# Tuning a minibinder against a Deinococcus antitoxin

The target is a Phd/YefM family antitoxin from a Deinococcus type II toxin-antitoxin system, possibly one domain of the full protein.

Target sequence: MTTKLRSSSRKETTPTLSASEARSNFNDLVNRVQYGGERVTVTRQGKPAAVMISVADLELLERLEDRLWGDLALERLEEEKRSGTARIDWQDLKRDLGL

Starting design: NEEVDRFRIMIEILLTPIHKIPKFRKALRKQVKKIDRFINEAEREGMPPAEIQKRGNKLARELMRALERAQ

Every structure here is a prediction, and every effect on binding is computed from those models rather than measured.

The starting design is a 71-residue, three-helix minibinder. Its helix 1 lies along the target's A73, R76 and L77 and reaches the loop at R87 and I88. Helix 2 rests against the target's W90, L93, L97 and L99, while helix 3 meets E65, D66 and W69. The target's W90 is surrounded by the binder's R8, I11, E12, V32, I35, D36 and I39.

Each variant is built on the best design so far, called the reference, and compared with it. All replacements are in the binder.

## Variant 1: P49A

Against the reference, the P49A variant ties on predicted affinity. Position 49 lies in helix 3, where neither proline nor alanine makes lasting contact with the target. Alanine generally suits helices well, but that brings no visible benefit here, and the starting design remains the reference.

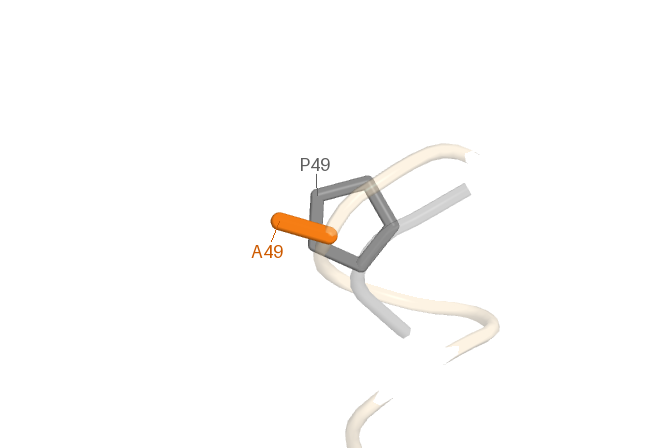
P49A, with no target residue near enough to draw; close-ups show the old side chain in gray, the new one in orange and target residues in blue. Throughout, dashed lines are the polar contacts of just the one model drawn; the description keeps to bonds found in a majority of the models.

## Variant 2: R25Y and M64V

Here R25Y and M64V are examined together. Modelled binding is essentially unaffected by them. In helix 2, R25 hydrogen-bonds to the backbone of the target's D96 and rests on L97. Tyrosine still touches L97 and bonds to that residue's backbone instead. In helix 3, valine meets the target's W69 as methionine does. Each new side chain seems to do much the same job as the old one, and neither is kept.

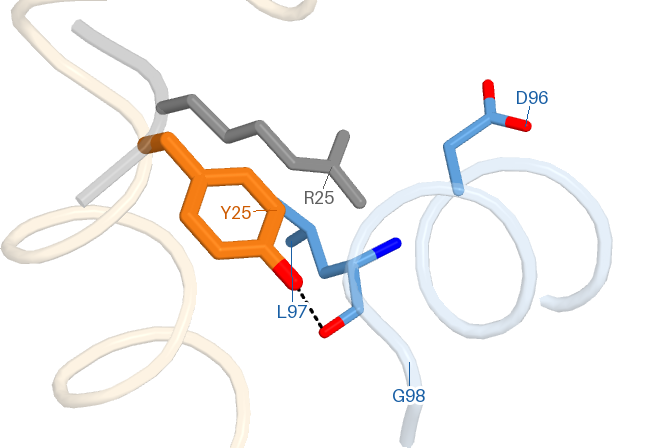
R25Y beside the target's D96, L97 and G98.

## Variant 3: H19Y and A60R

Under H19Y and A60R, the interface is predicted to become stronger. H19, in the loop after helix 1, lies against the target's I88 and L93. The larger tyrosine keeps that packing and extends to D96. In helix 3, A60 touches the target's W69, and arginine adds a salt bridge to D66, a sensible match for this acidic stretch.

Elsewhere, the binder's L14 settles against the target's L72 and A73, and its R25 pairs with D96. Either replacement could account for the gain, and both enter the new reference.

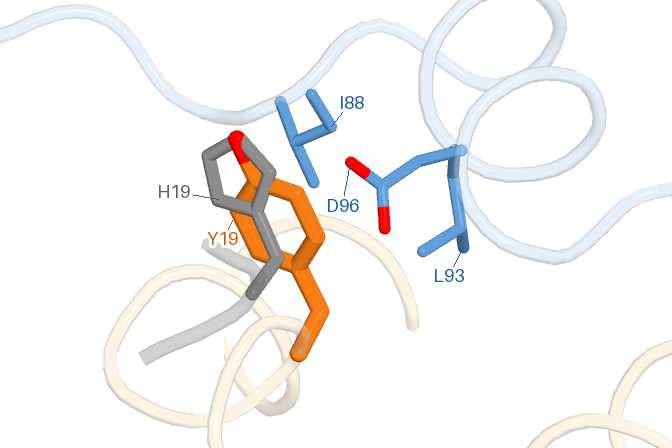
H19Y with the target's I88, L93 and D96.

## Variant 4: L15Q and R61K

If L15Q and R61K go ahead, the reference is expected to be by far the better binder. The variant cannot be placed reliably on the target, so only the old contacts offer clues. L15, in helix 1, just grazes the target's L93. R61, in helix 3, lies against the target's E65 and forms salt bridges with E62 and D66.

Lysine keeps the charge but lacks arginine's broad hydrogen-bonding head, while glutamine puts a polar group in place of a hydrophobic one. Either could be responsible, and both are dropped.

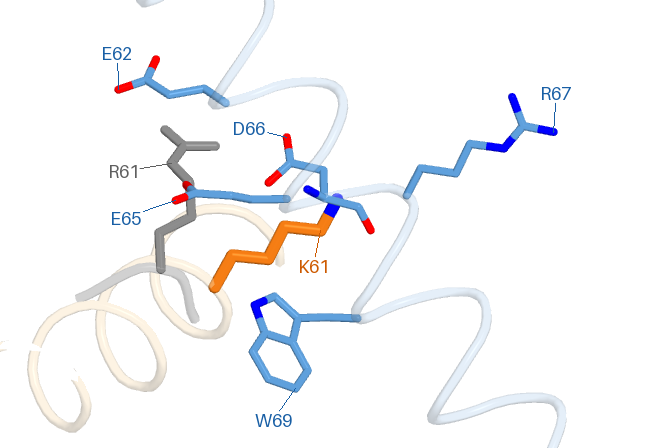
R61K, laid onto the reference's pose, with the target's E62, E65, D66, R67 and W69.

## Variant 5: R8Q and Y19S

Judged against the reference, R8Q with Y19S confers greatly diminished predicted binding, and no dependable binding mode emerges. In the reference, R8 of helix 1 leans on the target's W90, and Y19 covers I88, L93 and D96. Glutamine gives up length and charge next to an aromatic ring, and serine is probably too small to cover what tyrosine does. Their effects cannot be separated, and the reference stands.

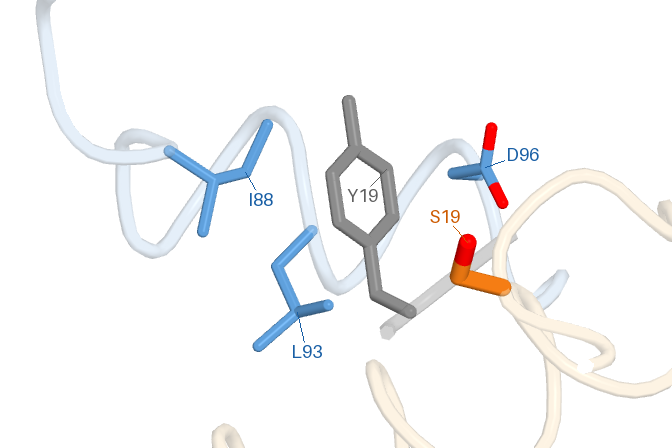
Y19S, laid onto the reference's pose, with the target's I88, L93 and D96.

## Variant 6: K33E

For the K33E variant, the computed affinity holds steady. Both lysine and glutamate at this helix 2 position touch L99, the target's last residue. The contact probably uses the hydrocarbon part of the side chain, which would explain why reversing the charge matters so little. A salt bridge appears between the binder's K20 and the target's D96 without a net benefit, and K33 stays.

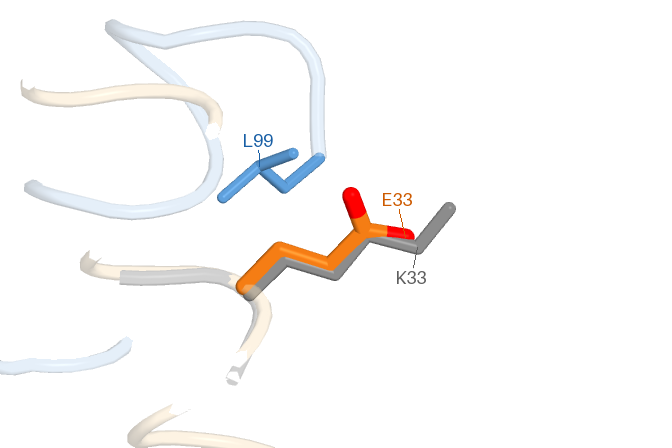
K33E next to the target's L99.

## Variant 7: I13Y and Y19L

Against the reference, the variant with I13Y and Y19L loses on predicted affinity. I13, in helix 1, nestles among the target's A73, R76, L77 and R87. Tyrosine reaches E80 and hydrogen-bonds to it, but leaves A73 and L77, and the binder's L14 loses L72 and A73. Leucine at position 19 gives up the target's I88 and picks up L97.

A new hydrogen bond may be poor compensation for lost hydrophobic packing, though the decline cannot be assigned to one replacement. Neither is kept.

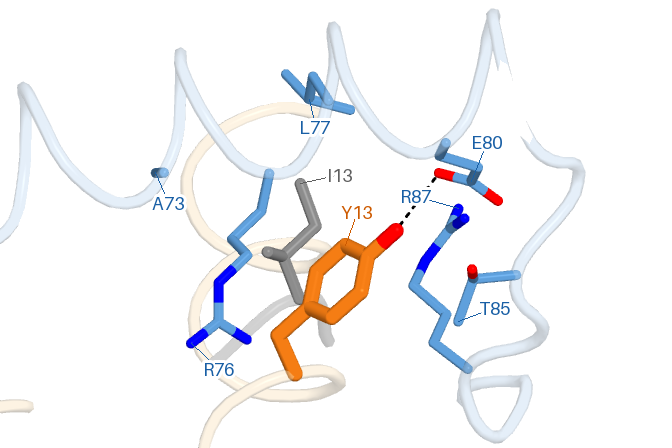
I13Y among the target's A73, R76, L77, E80, T85 and R87.

## Variant 8: T16F

Here T16F is examined. Predicted binding is diminished by it. T16, in helix 1, touches the target's R87 and hydrogen-bonds to the backbone of I88. Phenylalanine spreads over the stretch from T85 to I88 but has no hydroxyl to make that bond. Although the binder's E12 gains a backbone hydrogen bond to I88, this loop seems better served by a small polar partner than by a broad ring. T16 stays.

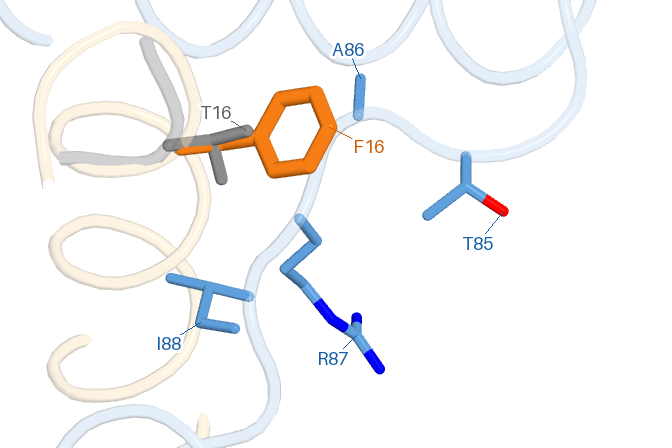
T16F against the target's T85, A86, R87 and I88.

## Variant 9: L15Y

Under L15Y, the interface is expected to become much weaker, and the complex can no longer be modelled with confidence. Leucine's faint contact with the target's L93 does not explain so large a loss. One possibility is that L15 supports the binder's own helix packing, in a space unsuited to larger or more polar groups. That would also fit variant 4, which contains L15Q. The reference is unchanged.

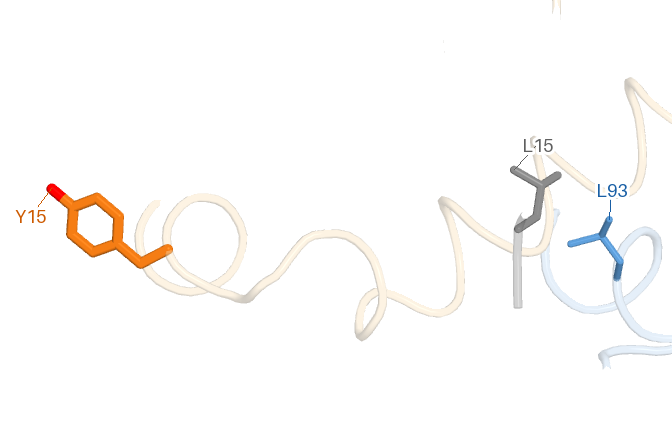
L15Y, laid onto the reference's pose, near the target's L93.

## Variant 10: I39F

If I39F goes ahead, the reference is predicted to be outperformed as a binder. Isoleucine and phenylalanine at this helix 2 position both contact the target's W90, but an aromatic ring plausibly fits the tryptophan more fully. Helix 1 also gains contacts, with I9 reaching the target's L77 and I13 reaching E80. This variant becomes the reference.

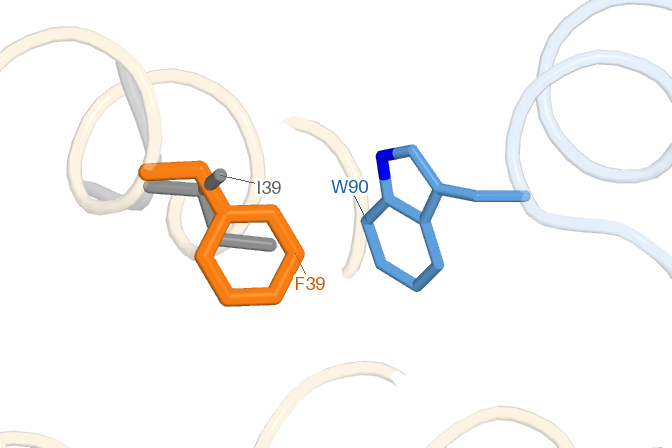
I39F beside the target's W90.

## Variant 11: M10A

Judged against the reference, M10A confers sharply diminished binding in the model. M10, in helix 1, rests on the target's A73, whereas alanine touches W69 instead. Nearby, the binder's I13 loses the target's E80, and L14 loses L72 and A73. A longer side chain may be needed here to keep the two helices seated together. M10A is discarded.

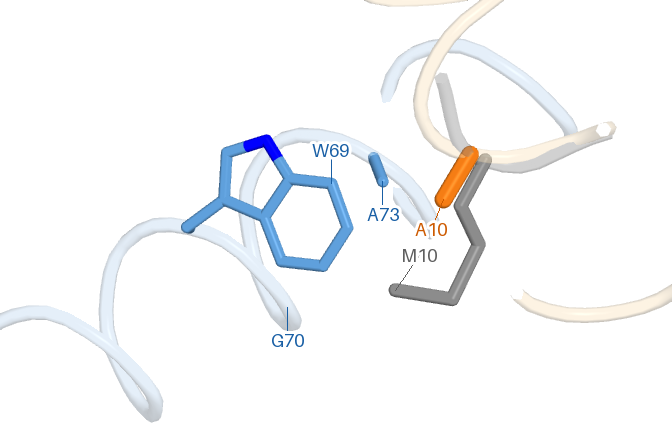
M10A with the target's W69, G70 and A73.

## Variant 12: I11F

For the I11F variant, the predicted affinity declines steeply. Phenylalanine still contacts the target's W90, as isoleucine does, but its neighbors in helix 1 suffer. I13 loses the target's E80 and R87, and L14 loses L72. The ring may be too bulky on this side of W90 and nudge the helix out of place. Positions 11 and 39 face the same tryptophan yet respond oppositely to the same replacement. I11 stays.

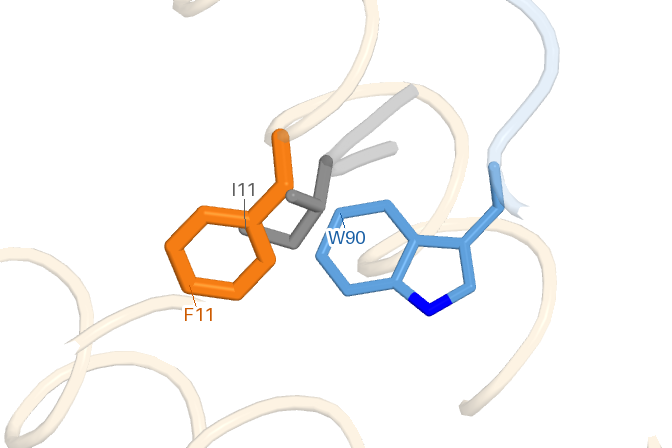
I11F beside the target's W90.

## Variant 13: R65K

Against the reference, the R65K variant loses heavily on predicted affinity. The binder's R65, in helix 3, forms a salt bridge with the target's E65, while lysine finds no stable partner. Contacts made by the binder's I13 and L14 disappear too, and new polar bonds from N57 and R60 to the target's D66 do not compensate. Arginine's reach and geometry appear to matter beyond its charge, so it is retained.

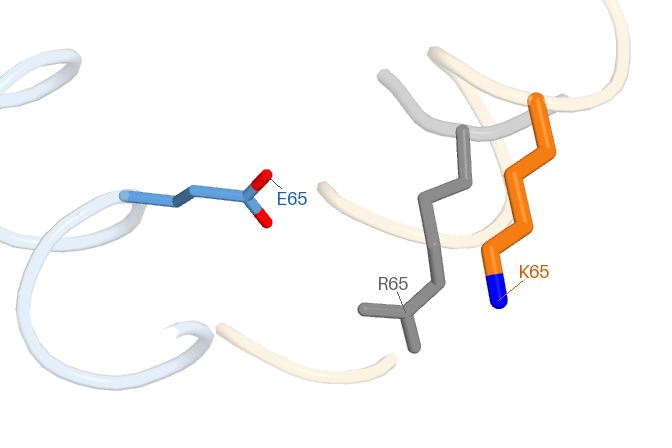
The binder's R65K near the target's E65.

## Variant 14: I9D and M10Q

Here I9D and M10Q are examined together. Predicted binding is enhanced by them. I9, in helix 1, touches the target's L77 and R87. Aspartate keeps both contacts and adds a salt bridge to R87. Glutamine at position 10 stays on the target's A73, as methionine does and alanine does not, which suggests that length matters more there than hydrophobicity.

The salt bridge is an appealing explanation, but neither replacement is tested alone. Both enter the new reference.

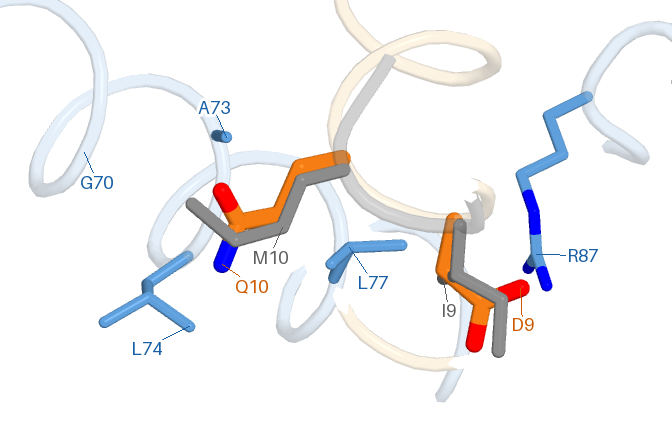
I9D and M10Q with the target's G70, A73, L74, L77 and R87.

## Variant 15: E12W and T16L

Under E12W and T16L, the modelled interface becomes neither stronger nor weaker. E12, in helix 1, forms a salt bridge with the target's R87 and a hydrogen bond to the backbone of W90, but sits near the like-charged D89. Tryptophan removes that repulsion, reaches L77 and A86, and bonds to the backbone of I88. Leucine at position 16 touches I88 without threonine's hydrogen bond.

The binder's positions 9, 12, 13 and 16 all let go of the target's R87. New packing seems roughly to offset the lost polar interactions, and the reference stands.

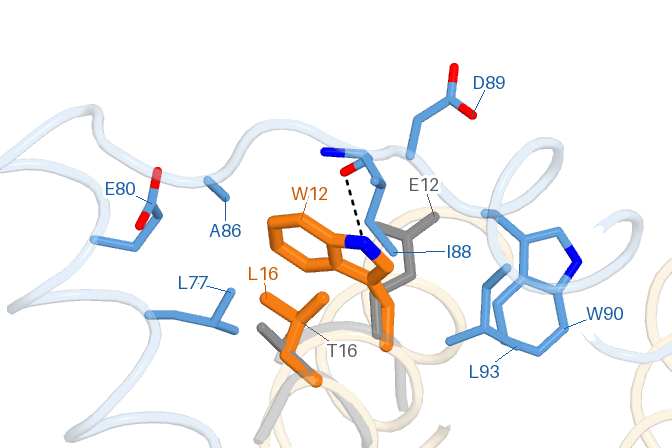
E12W and T16L with the target's L77, E80, A86, I88, D89, W90 and L93.

## Variant 16: R8Q and L15F

If R8Q and L15F go ahead, the reference is expected to remain much the better binder. The variant has no trustworthy placement on the target. Glutamine may lose R8's packing on the target's W90, and phenylalanine adds bulk where L15 only brushes L93. The result echoes L15Y, so position 15 could suffice to explain it, leaving the effect of R8Q unresolved. Neither is kept.

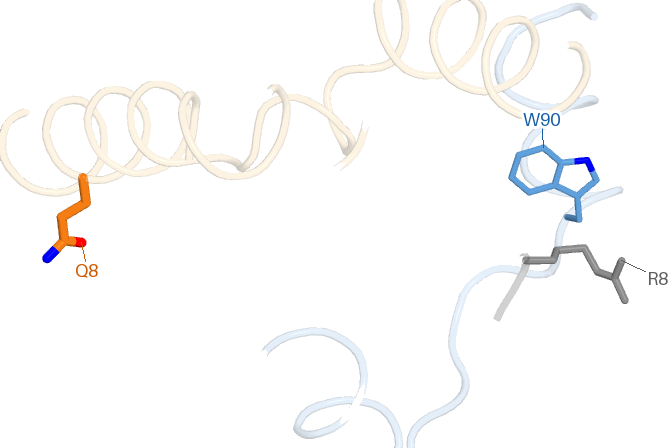
R8Q, laid onto the reference's pose, beside the target's W90.

## The resulting design

The best design overall is variant 14, which carries I9D, M10Q, H19Y, I39F and A60R. It is predicted to bind far better than the starting design, through a confidently modelled interface.

Final sequence: NEEVDRFRDQIEILLTPIYKIPKFRKALRKQVKKIDRFFNEAEREGMPPAEIQKRGNKLRRELMRALERAQ

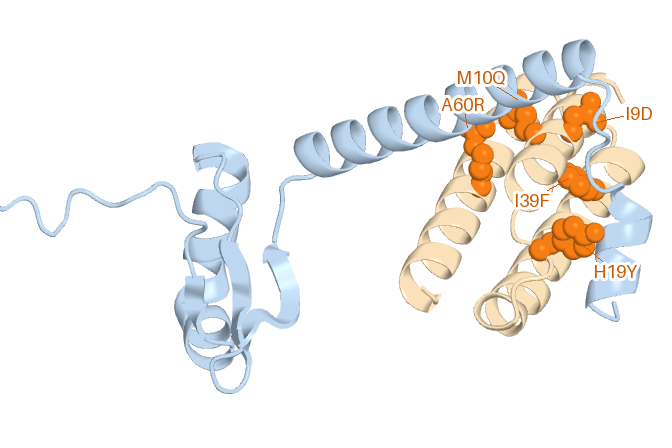
The final complex, with the target in pale blue, the binder in pale orange and side chains that differ from the start as orange spheres.

## What this target wants from a binder

The predictions favor a close-fitting enclosure for the target's W90, with phenylalanine at binder position 39 and the smaller isoleucine at 11, alongside R8, V32, I35 and D36. Next to it, helix 2 covers the target's L93, L97 and L99. Tyrosine at 19 suits the patch around I88, L93 and D96, although the evidence comes only from paired replacements.

Along helix 1, the models favor aliphatic I13 and L14 against the target's helix around A73, and a side chain of glutamine's or methionine's length at 10. The target's loop is well matched by acidic residues at 9 and 12 facing R87 and by threonine at 16 bonding to the I88 backbone, though a more hydrophobic pair at 12 and 16 does about as well.

On helix 3, the favored design presents arginines at 60, 61 and 65 toward the target's acidic E62, E65 and D66, with the clearest evidence at 65.

The predictions argue against alanine at 10, phenylalanine at 11 or 16, lysine at 65, and every replacement tried for L15, slight as its contact with the target is. R8Q appears only in much poorer variants, but never alone. The changes tried at 25, 33, 49 and 64 make little predicted difference.